The target was a DUF3887 domain-containing protein from Victivallales. The binding site lay mainly on strands that included Phe140, Ser142 to Gly147 and Ala152 to Gly155, beside a loop bearing Ile112, Ile113 and Tyr114. Charged residues such as Asp110 and Arg75 also belonged to the site.

Target sequence: MRSNRWTLPVAALVLGAMLPGCATTEEKPAPAPLARMSAGERDEGARKVAEDYMANFAAAFRDRDIEKFKRVISRERQKQLTPEKFQEILDASQREQGELIDMELIGVLDQIIYQSYLWKLTYEKKDSEGKPIRRDFLYFVSIGKVGDNEYAIGGSGFRL

The starting design was a 65-residue minibinder with three helices: MSEFEKDLKEILKQLKSGSADSNIWKELKSKHFSEIYNKDKITPEIEKLFREVMKYLVEEFGGFL

This is the structural model for those sequences.
Amino acid sequence: MRSNRWTLPVAALVLGAMLPGCATTEEKPAPAPLARMSAGERDEGARKVAEDYMANFAAAFRDRDIEKFKRVISRERQKQLTPEKFQEILDASQREQGELIDMELIGVLDQIIYQSYLWKLTYEKKDSEGKPIRRDFLYFVSIGKVGDNEYAIGGSGFRL
Amino acid sequence: MSEFEKDLKEILKQLKSGSADSNIWKELKSKHFSEIYNKDKITPEIEKLFREVMKYLVEEFGGFL
């Protein structure tokens, strides 16, 4: 379980945070880097897990929902999480990054025994004059197939 | 049986018994770098072992990275 280094202390704690379960892929015609995405495009189960992870991640912060946040951290960290610590995490994220306003899957890395899904997250906060400032961050989620139609998150976090 | 397969079996045994140390996965990846990231070295038996090892790593240590 390795931490993210350029984000909030929460990112350091989330760390290693949970298919081909699919026979068919319905992914749209290939973008320019098709070769790098081919294996991930065919594992519908792993992609679904990565998408569900990101949805819970976004909802946890947007809705201040501790139960959604628990879904994107390890079981051990779930046991140590308090409402007070969660509030500190939310406040730090709002202060450092602002609000998450967009998520885009931009790539899938085939790492043989697992795949890493790369997301561009766009955050917005206000400067001292109230003007919006938008920044993009790279976030990864690594998914390993651990049984028939069973997947686990091997790790996640901000990069760059 | 390859050293890679032998080590995976041993690690799985230690994970199942709860005796695995937190560095066990990092050491496996370092020792077997040329096999782990080489599709031709991932036999069906090794893939099965890997899936079980990853499952236990997630339970014990919260991930496999």
């Amino acid at each position: 379980m390795r931490s993210n280094r350029w984000t909030l202390p929460v990112a350091a704690l989330v760390l290693g945070a949970m298919l081909p379960g699919c026979a068919t892929t319905e992914e749209k015609p290939a973008p320019a880097p098709l070769a790098r995405m081919s294996a991930g495009e065919r594992d519908e189960g792993a992609r679904k897990v990565a998408e569900d992870y990101m949805a819970n991640f976004a909802a946890a912060f947007r809705d201040r929902d501790i139960e959604k946040f628990k879904r994107v951290i390890s079981r051990e960290r779930q046991k140590q999480l308090t409402p007070e610590k969660f509030q500190e995490i939310l406040d730090a994220s709002q202060r450092e990054q602002g609000e998450l306003i967009d998520m885009e899957l931009i790539g899938v890395l085939d790492q043989i025994i697992y795949q890493s899904y790369l997301w561009k997250l766009t955050y917005e906060k206000k400067d001292s004059e109230g003007k919006p400032i938008r920044r993009d961050f790279l976030y990864f989620v690594s998914i390993g197939k651990v049984g028939d139609n069973e997947y686990a998150i091997g790790g996640s976090g901000f990069r760059l | 049986m390859s050293e890679f397969e032998k080590d995976l079996k041993e690690i799985l045994k230690q994970l199942k018994s709860g005796s695995a140390d937190s560095n066990i996965w990092k050491e496996l990846k370092s020792k077997h770098f040329s096999e782990i990231y080489n599709k031709d070295k991932i036999t069906p038996e090794i893939e099965k072992l890997f899936r079980e090892v990853m499952k236990y790593l997630v339970e014990e240590f919260g991930g496999f990275l």

All structures and binding effects described here came from computation, not measurement. Each variant was made from the best design so far, called the reference, and compared with it.

## Variant 1: Leu65→Pro

Leu65, the binder's last residue, lay against target Tyr114, Phe140, Ser142, Gly154 and Gly155. With proline there, the design was predicted to bind worse, and the swap was dropped. No reliable pose emerged. Proline constrains the backbone and lacks leucine's reach, either of which could have unsettled the tail.

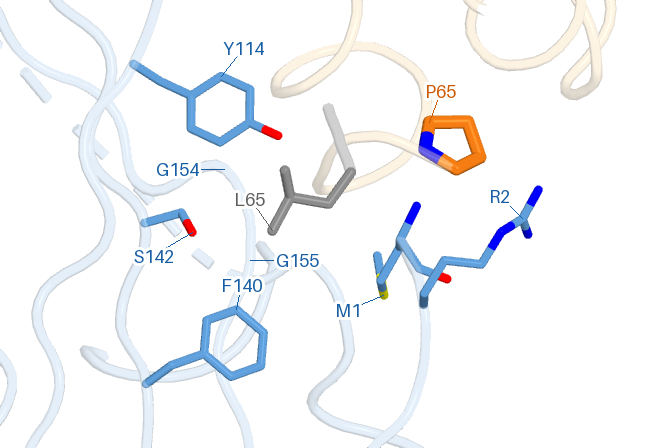
Leu65→Pro laid onto the earlier pose near target Tyr114, Phe140 and Ser142, with the old side chain gray, the new one orange and target residues blue. The close-ups each come from a single predicted structure, whose polar contacts are dashed; the discussion ignores those that don't recur across predictions.

## Variant 2: Lys39→Arg

Lys39, in a binder loop, only grazed target Ile112. The arginine variant ranked higher and became the reference. Arg39 rested on Ile112 and formed a salt bridge with target Asp110. The charge was unchanged, so the gain probably came from arginine's longer reach and broad guanidinium group, which pairs well with a carboxylate.

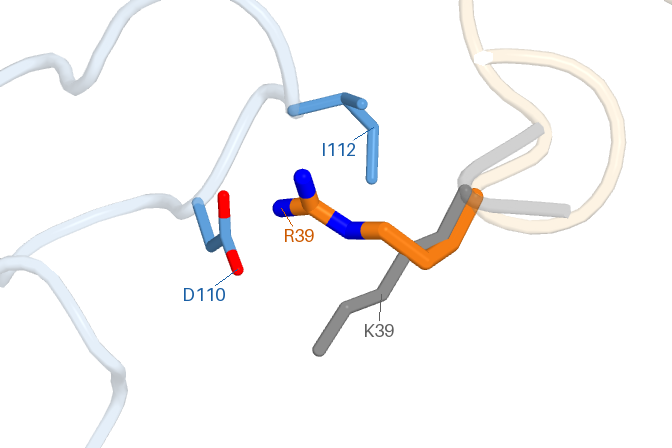
Lys39→Arg beside target Asp110 and Ile112.

## Variant 3: Leu65→His

Besides its side-chain packing, Leu65 made a backbone hydrogen bond with target Gly154 in the reference. Histidine was predicted to bind worse and was not kept. In a shifted pose, His65 touched Phe140 and hydrogen-bonded to Ser142, but lost Tyr114, Gly154 and Gly155. Binder Arg51 also gained a salt bridge with target Asp148. The new polar contacts apparently did not repay the lost packing and backbone bond.

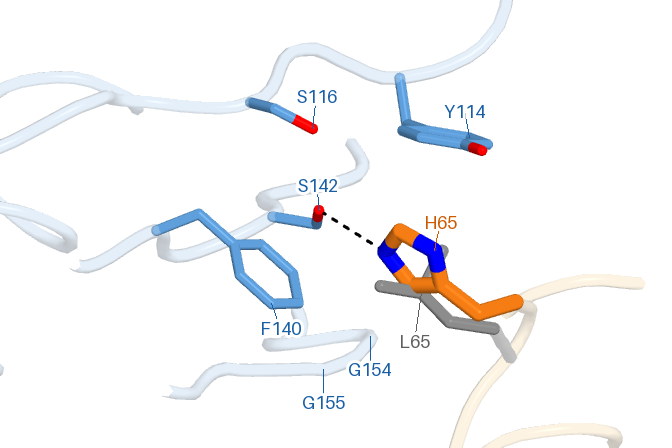
Leu65→His among target Tyr114, Phe140, Ser142, Gly154 and Gly155.

## Variant 4: Phe50→Trp

Phe50, on the binder's third helix, leaned on target Ile113. Tryptophan ranked about the same, so phenylalanine stayed. The larger ring met Ile113 without finding another partner, which suggested that extra bulk had little to offer here.

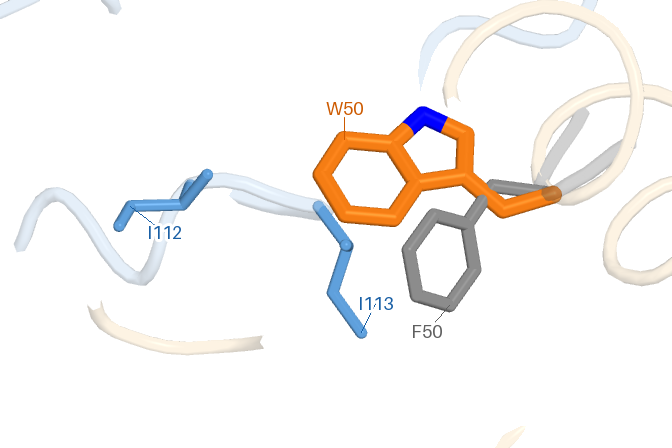
Phe50→Trp near target Ile112 and Ile113.

## Variant 5: Phe61→Met

Phe61, late in the third helix, had no consistent contact with the target. Methionine ranked far lower and was discarded. The complex no longer had a dependable pose, a loss that target contacts did not explain. The ring may have supported the binder's own fold or positioned the nearby tail.

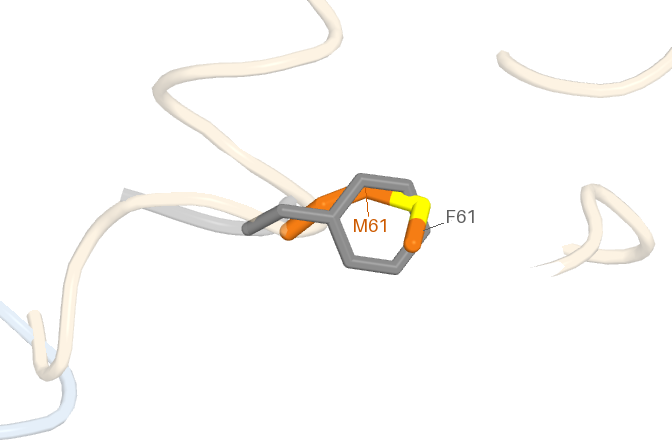
Phe61→Met laid onto the earlier pose, with no target residue close enough to draw.

## Variant 6: Ile42→Met

Binder Ile42 sat in a loop against target Ile112. Predicted binding was essentially unchanged with methionine, and the reference stood. Met42 kept that contact, while binder Tyr37 picked up target Tyr114. A branched and a flexible nonpolar side chain seemed to serve equally well.

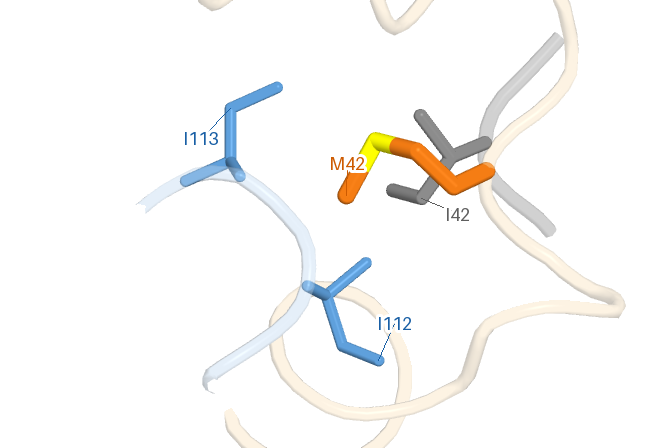
Ile42→Met next to target Ile112 and Ile113.

## Variant 7: Leu65→Asp

This swap put a negative charge where Leu65 covered target Tyr114, Phe140, Ser142, Gly154 and Gly155. The variant ranked lower, and leucine remained. As the pose moved, Asp65 hydrogen-bonded to Tyr114 and Ser142 and kept the backbone bond to Gly154, but stopped packing on Phe140 and the glycines. Taken with proline and histidine, this implied that leucine's nonpolar bulk mattered more than added hydrogen bonds.

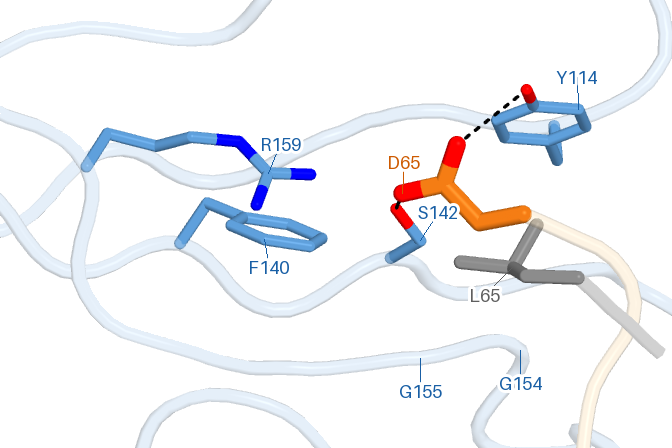
Leu65→Asp with target Tyr114, Phe140, Ser142, Gly154 and Gly155.

## Variant 8: Arg39→Tyr

Binder Arg39 paired with target Asp110 and lay along Ile112. Tyrosine was predicted to bind worse, so arginine was retained. Tyr39 still reached Ile112 in an altered pose, but offered Asp110 only a neutral hydrogen bond. Together with the lysine result, this suggested that the position needed a positive charge able to reach the aspartate.

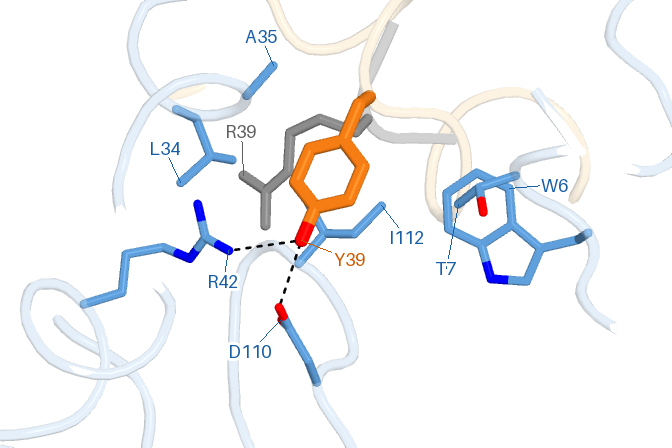
Arg39→Tyr near target Asp110 and Ile112, with the old binder laid onto the new pose.

## Variant 9: Arg51→Gln/Met54→Phe/Lys55→Arg

All three swaps fell on the third helix. Arg51 touched target Lys145 and Val146, bringing its positive charge close to the lysine's. Met54 lay over target Gly144, and Lys55 contacted Val146 and formed a salt bridge with Glu150. The combination was predicted to bind better, and all three were carried forward.

Gln51 kept arginine's contacts without the like charge. Phe54 spread across target Tyr114, Gly144, Val146, Ala152 and Gly154, while Arg55 preserved lysine's contacts and added a hydrogen bond to the Val146 backbone. The pose shifted: binder Ile36 met target Ile113, Phe64 left Tyr114 and Gly144, and Leu65 left Gly155. Reduced repulsion, broader packing and the new hydrogen bond were all plausible contributors, but this variant could not separate them.

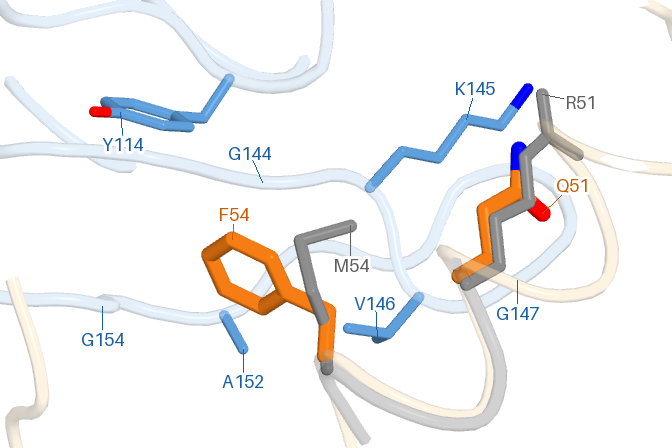
Met54→Phe and Arg51→Gln near target Tyr114, Gly144, Lys145, Val146 and Ala152.

## Variant 10: Phe54→Met

Restoring methionine alone removed the binder ring that spanned target Tyr114, Gly144, Val146, Ala152 and Gly154. The ranking hardly moved, and Phe54 stayed. Met54 merely brushed target residues Ile113 and Gly144 to Val146. In the adjusted pose, binder Phe64 took up Tyr114, Gly144 and Ile153, perhaps compensating, though Leu65 lost its backbone bond to Gly154. Phe54 therefore seemed unnecessary for the preceding gain, despite its broad contact.

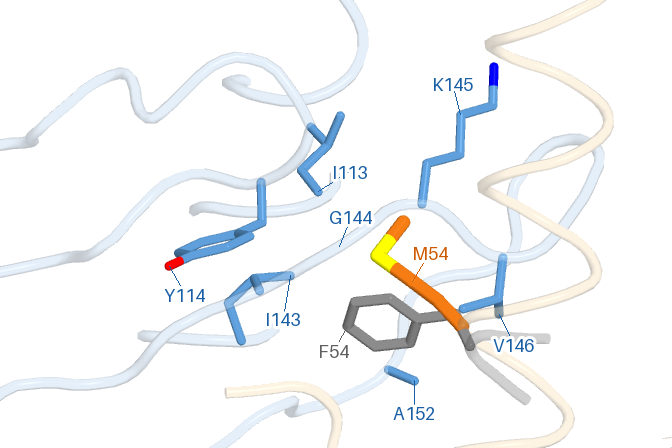
Phe54→Met near target Ile113, Tyr114, Gly144, Lys145 and Val146.

## Variant 11: Gln51→Met

Binder Gln51 rested against target Lys145 and Val146. Methionine ranked lower and was set aside. It touched the same residues, so the contacts did not account for the drop. A polar amide may simply have suited the surroundings of a charged lysine better.

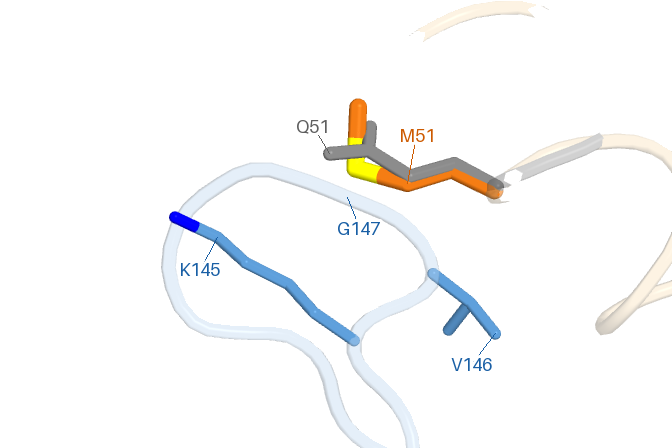
Gln51→Met by target Lys145, Val146 and Gly147, with the old binder laid onto the new pose.

## Variant 12: Ile36→Met

Ile36, on the binder's second helix, contacted target Ile113. The methionine variant was predicted to bind about as well and was not adopted. Met36 only skimmed Ile112 and Ile113, suggesting that a snug fit here contributed little.

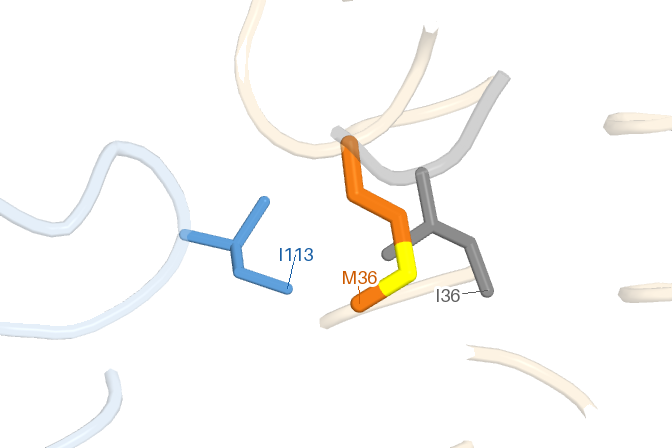
Ile36→Met beside target Ile113.

## Variant 13: Phe50→Ile

Here a smaller, branched side chain replaced the binder ring that leaned on target Ile113. This variant ranked higher and took over as the reference. Ile50 still met Ile113, but the binder settled differently. Its Phe54 gained Ile113 while leaving Val146, Ala152 and Gly154, its Phe64 regained Tyr114, and its Glu59 formed a salt bridge with target Arg75. Since tryptophan had earlier made no difference, the likely benefit was that a compact residue allowed a better overall seating.

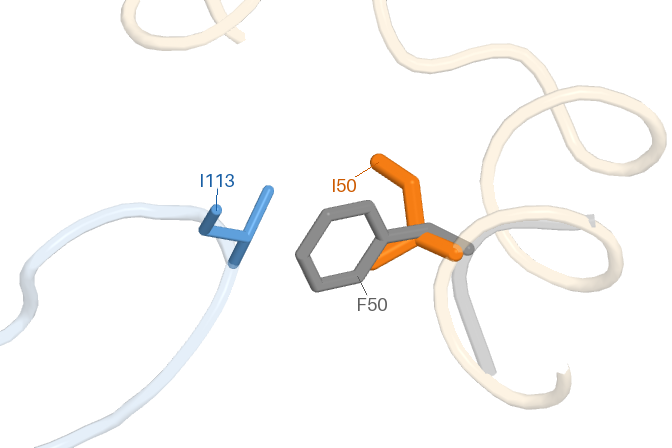
Phe50→Ile against target Ile113, with the old binder laid onto the new pose.

## Variant 14: Gln51→Leu

In the new reference, binder Gln51 still lay against target Lys145 and Val146. Predicted binding was worse with leucine, and glutamine was kept. Leu51 held both contacts and added Gly147 as the pose changed, so touching more of the target did not help. Both nonpolar replacements had now ranked lower, pointing to a preference for polarity here.

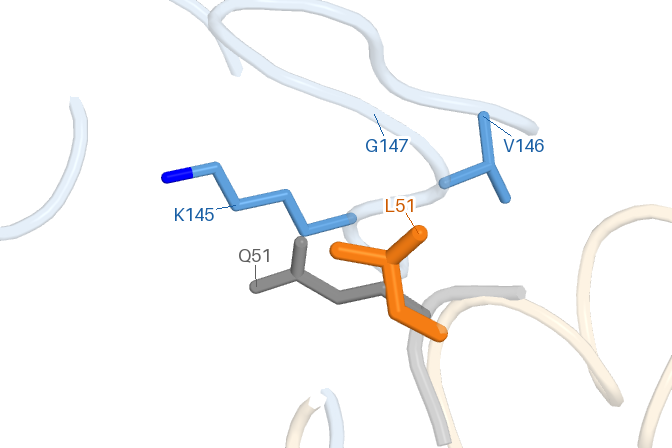
Gln51→Leu alongside target Lys145, Val146 and Gly147.

## Variant 15: Phe64→Glu

Phe64, in the binder's tail, covered target Tyr114, Gly144, Ile153 and Gly154, and hydrogen-bonded to Gly154 through its backbone. With glutamate, the design was predicted to bind far worse, and the swap was rejected. Glu64 touched only target Ser74. In the rearranged complex, binder Leu65 lost Tyr114 and Phe140, and Glu59 lost Arg75. New contacts from binder Lys29, Tyr37 and Phe54 did not compensate. Glycines leave a strand's surface open for a flat ring, and a carboxylate was probably too costly to bury there.

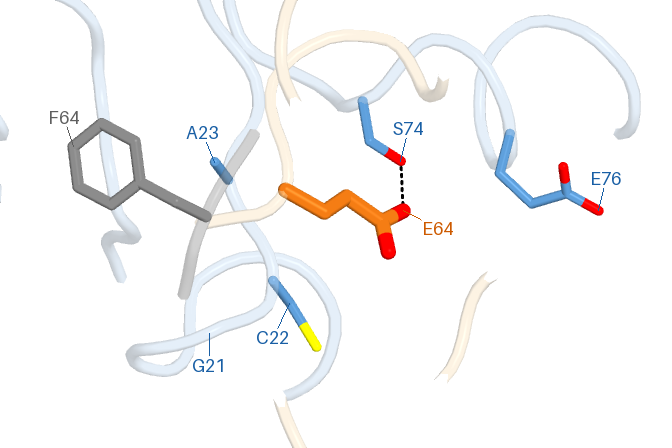
Phe64→Glu near target Ser74 and Glu76, with the old binder laid onto the new pose.

## Variant 16: Glu59→Phe

Glu59, on the binder's third helix, formed the salt bridge with target Arg75. Phenylalanine ranked roughly level, leaving glutamate in place. Its ring lay against Arg75 in a shifted pose. Either that packing replaced the salt bridge, or the bridge had contributed little.

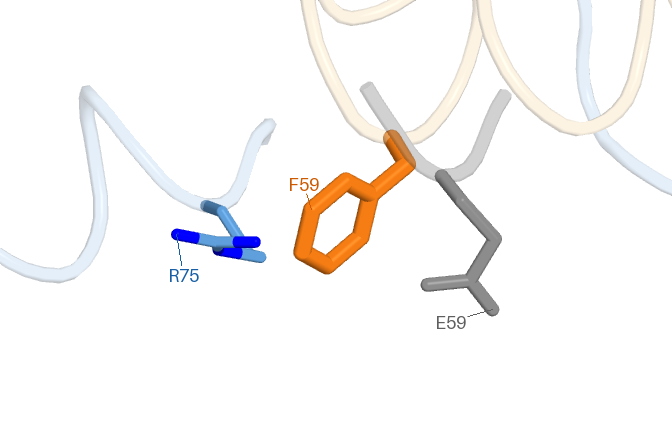
Glu59→Phe next to target Arg75.

## Variant 17: Phe4→Leu

Phe4, on the binder's first helix, made no lasting contact with the target. Leucine left predicted binding much the same and was not carried forward. It also stayed clear of the target, and any role in the fold was apparently met by either residue.

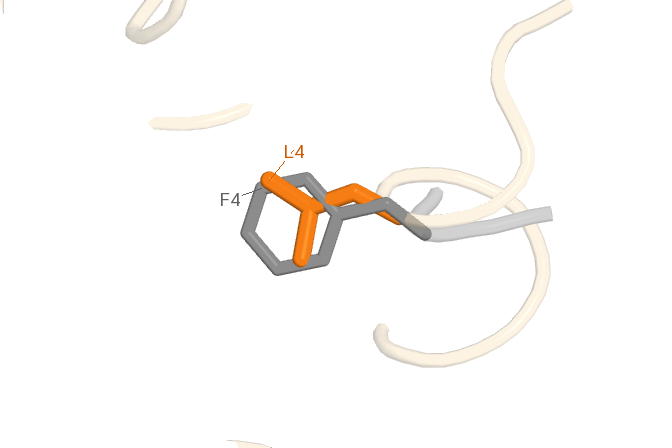
Phe4→Leu, with no target residue near enough to draw.

## Variant 18: Ile36→Val

This swap shortened binder Ile36 where it met target Ile113. The two designs ranked about equally, and isoleucine stayed. Val36 preserved the contact, and, like methionine before it, suggested a position tolerant of different nonpolar shapes.

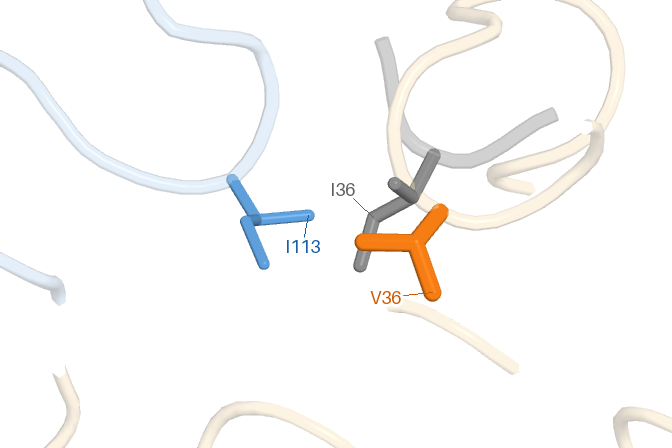
Ile36→Val beside target Ile113.

## The final design

The best design was variant 13, which differed from the start by Lys39→Arg/Phe50→Ile/Arg51→Gln/Met54→Phe/Lys55→Arg. It ranked far higher than the starting design, and its interface was predicted with confidence.

Final sequence: MSEFEKDLKEILKQLKSGSADSNIWKELKSKHFSEIYNRDKITPEIEKLIQEVFRYLVEEFGGFL

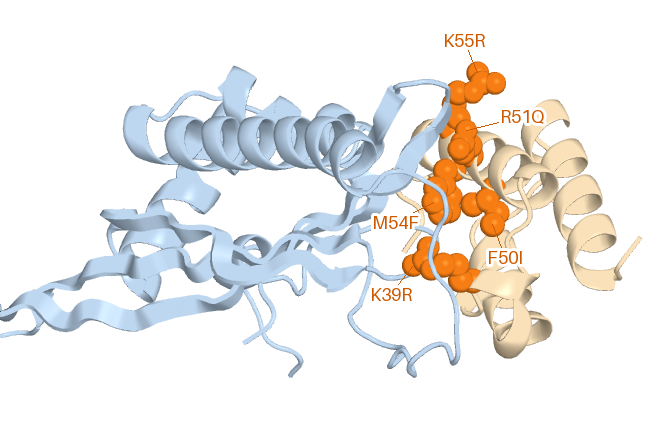
The whole final complex, with the target pale blue, the binder pale orange and the side chains that differ from the start as orange spheres.

## What the target wanted

The predictions favored a hydrophobic binder tail laid across the target's strands. Phe64 covered target Tyr114, Gly144, Ile153 and Gly154, with a backbone hydrogen bond to Gly154, while Leu65 extended the packing to Phe140 and Ser142. Binder Phe61 also appeared important, although it had no steady target contact.

Around target Ile113, the models placed binder Trp25, Ile36, Ile50 and Phe54, and preferred compact isoleucine to phenylalanine at position 50. They favored arginine at binder position 39 to reach target Asp110, and neutral, polar glutamine at 51 beside target Lys145. Binder Arg55 lay on target Val146, but its individual value was never isolated. Binder positions 4, 36, 42, 54 and 59 tolerated the alternatives tried.

The swaps to avoid, by these predictions, were a negative charge at binder position 64 or 65, histidine or proline at 65, methionine at 61, tyrosine at 39, and nonpolar side chains at 51.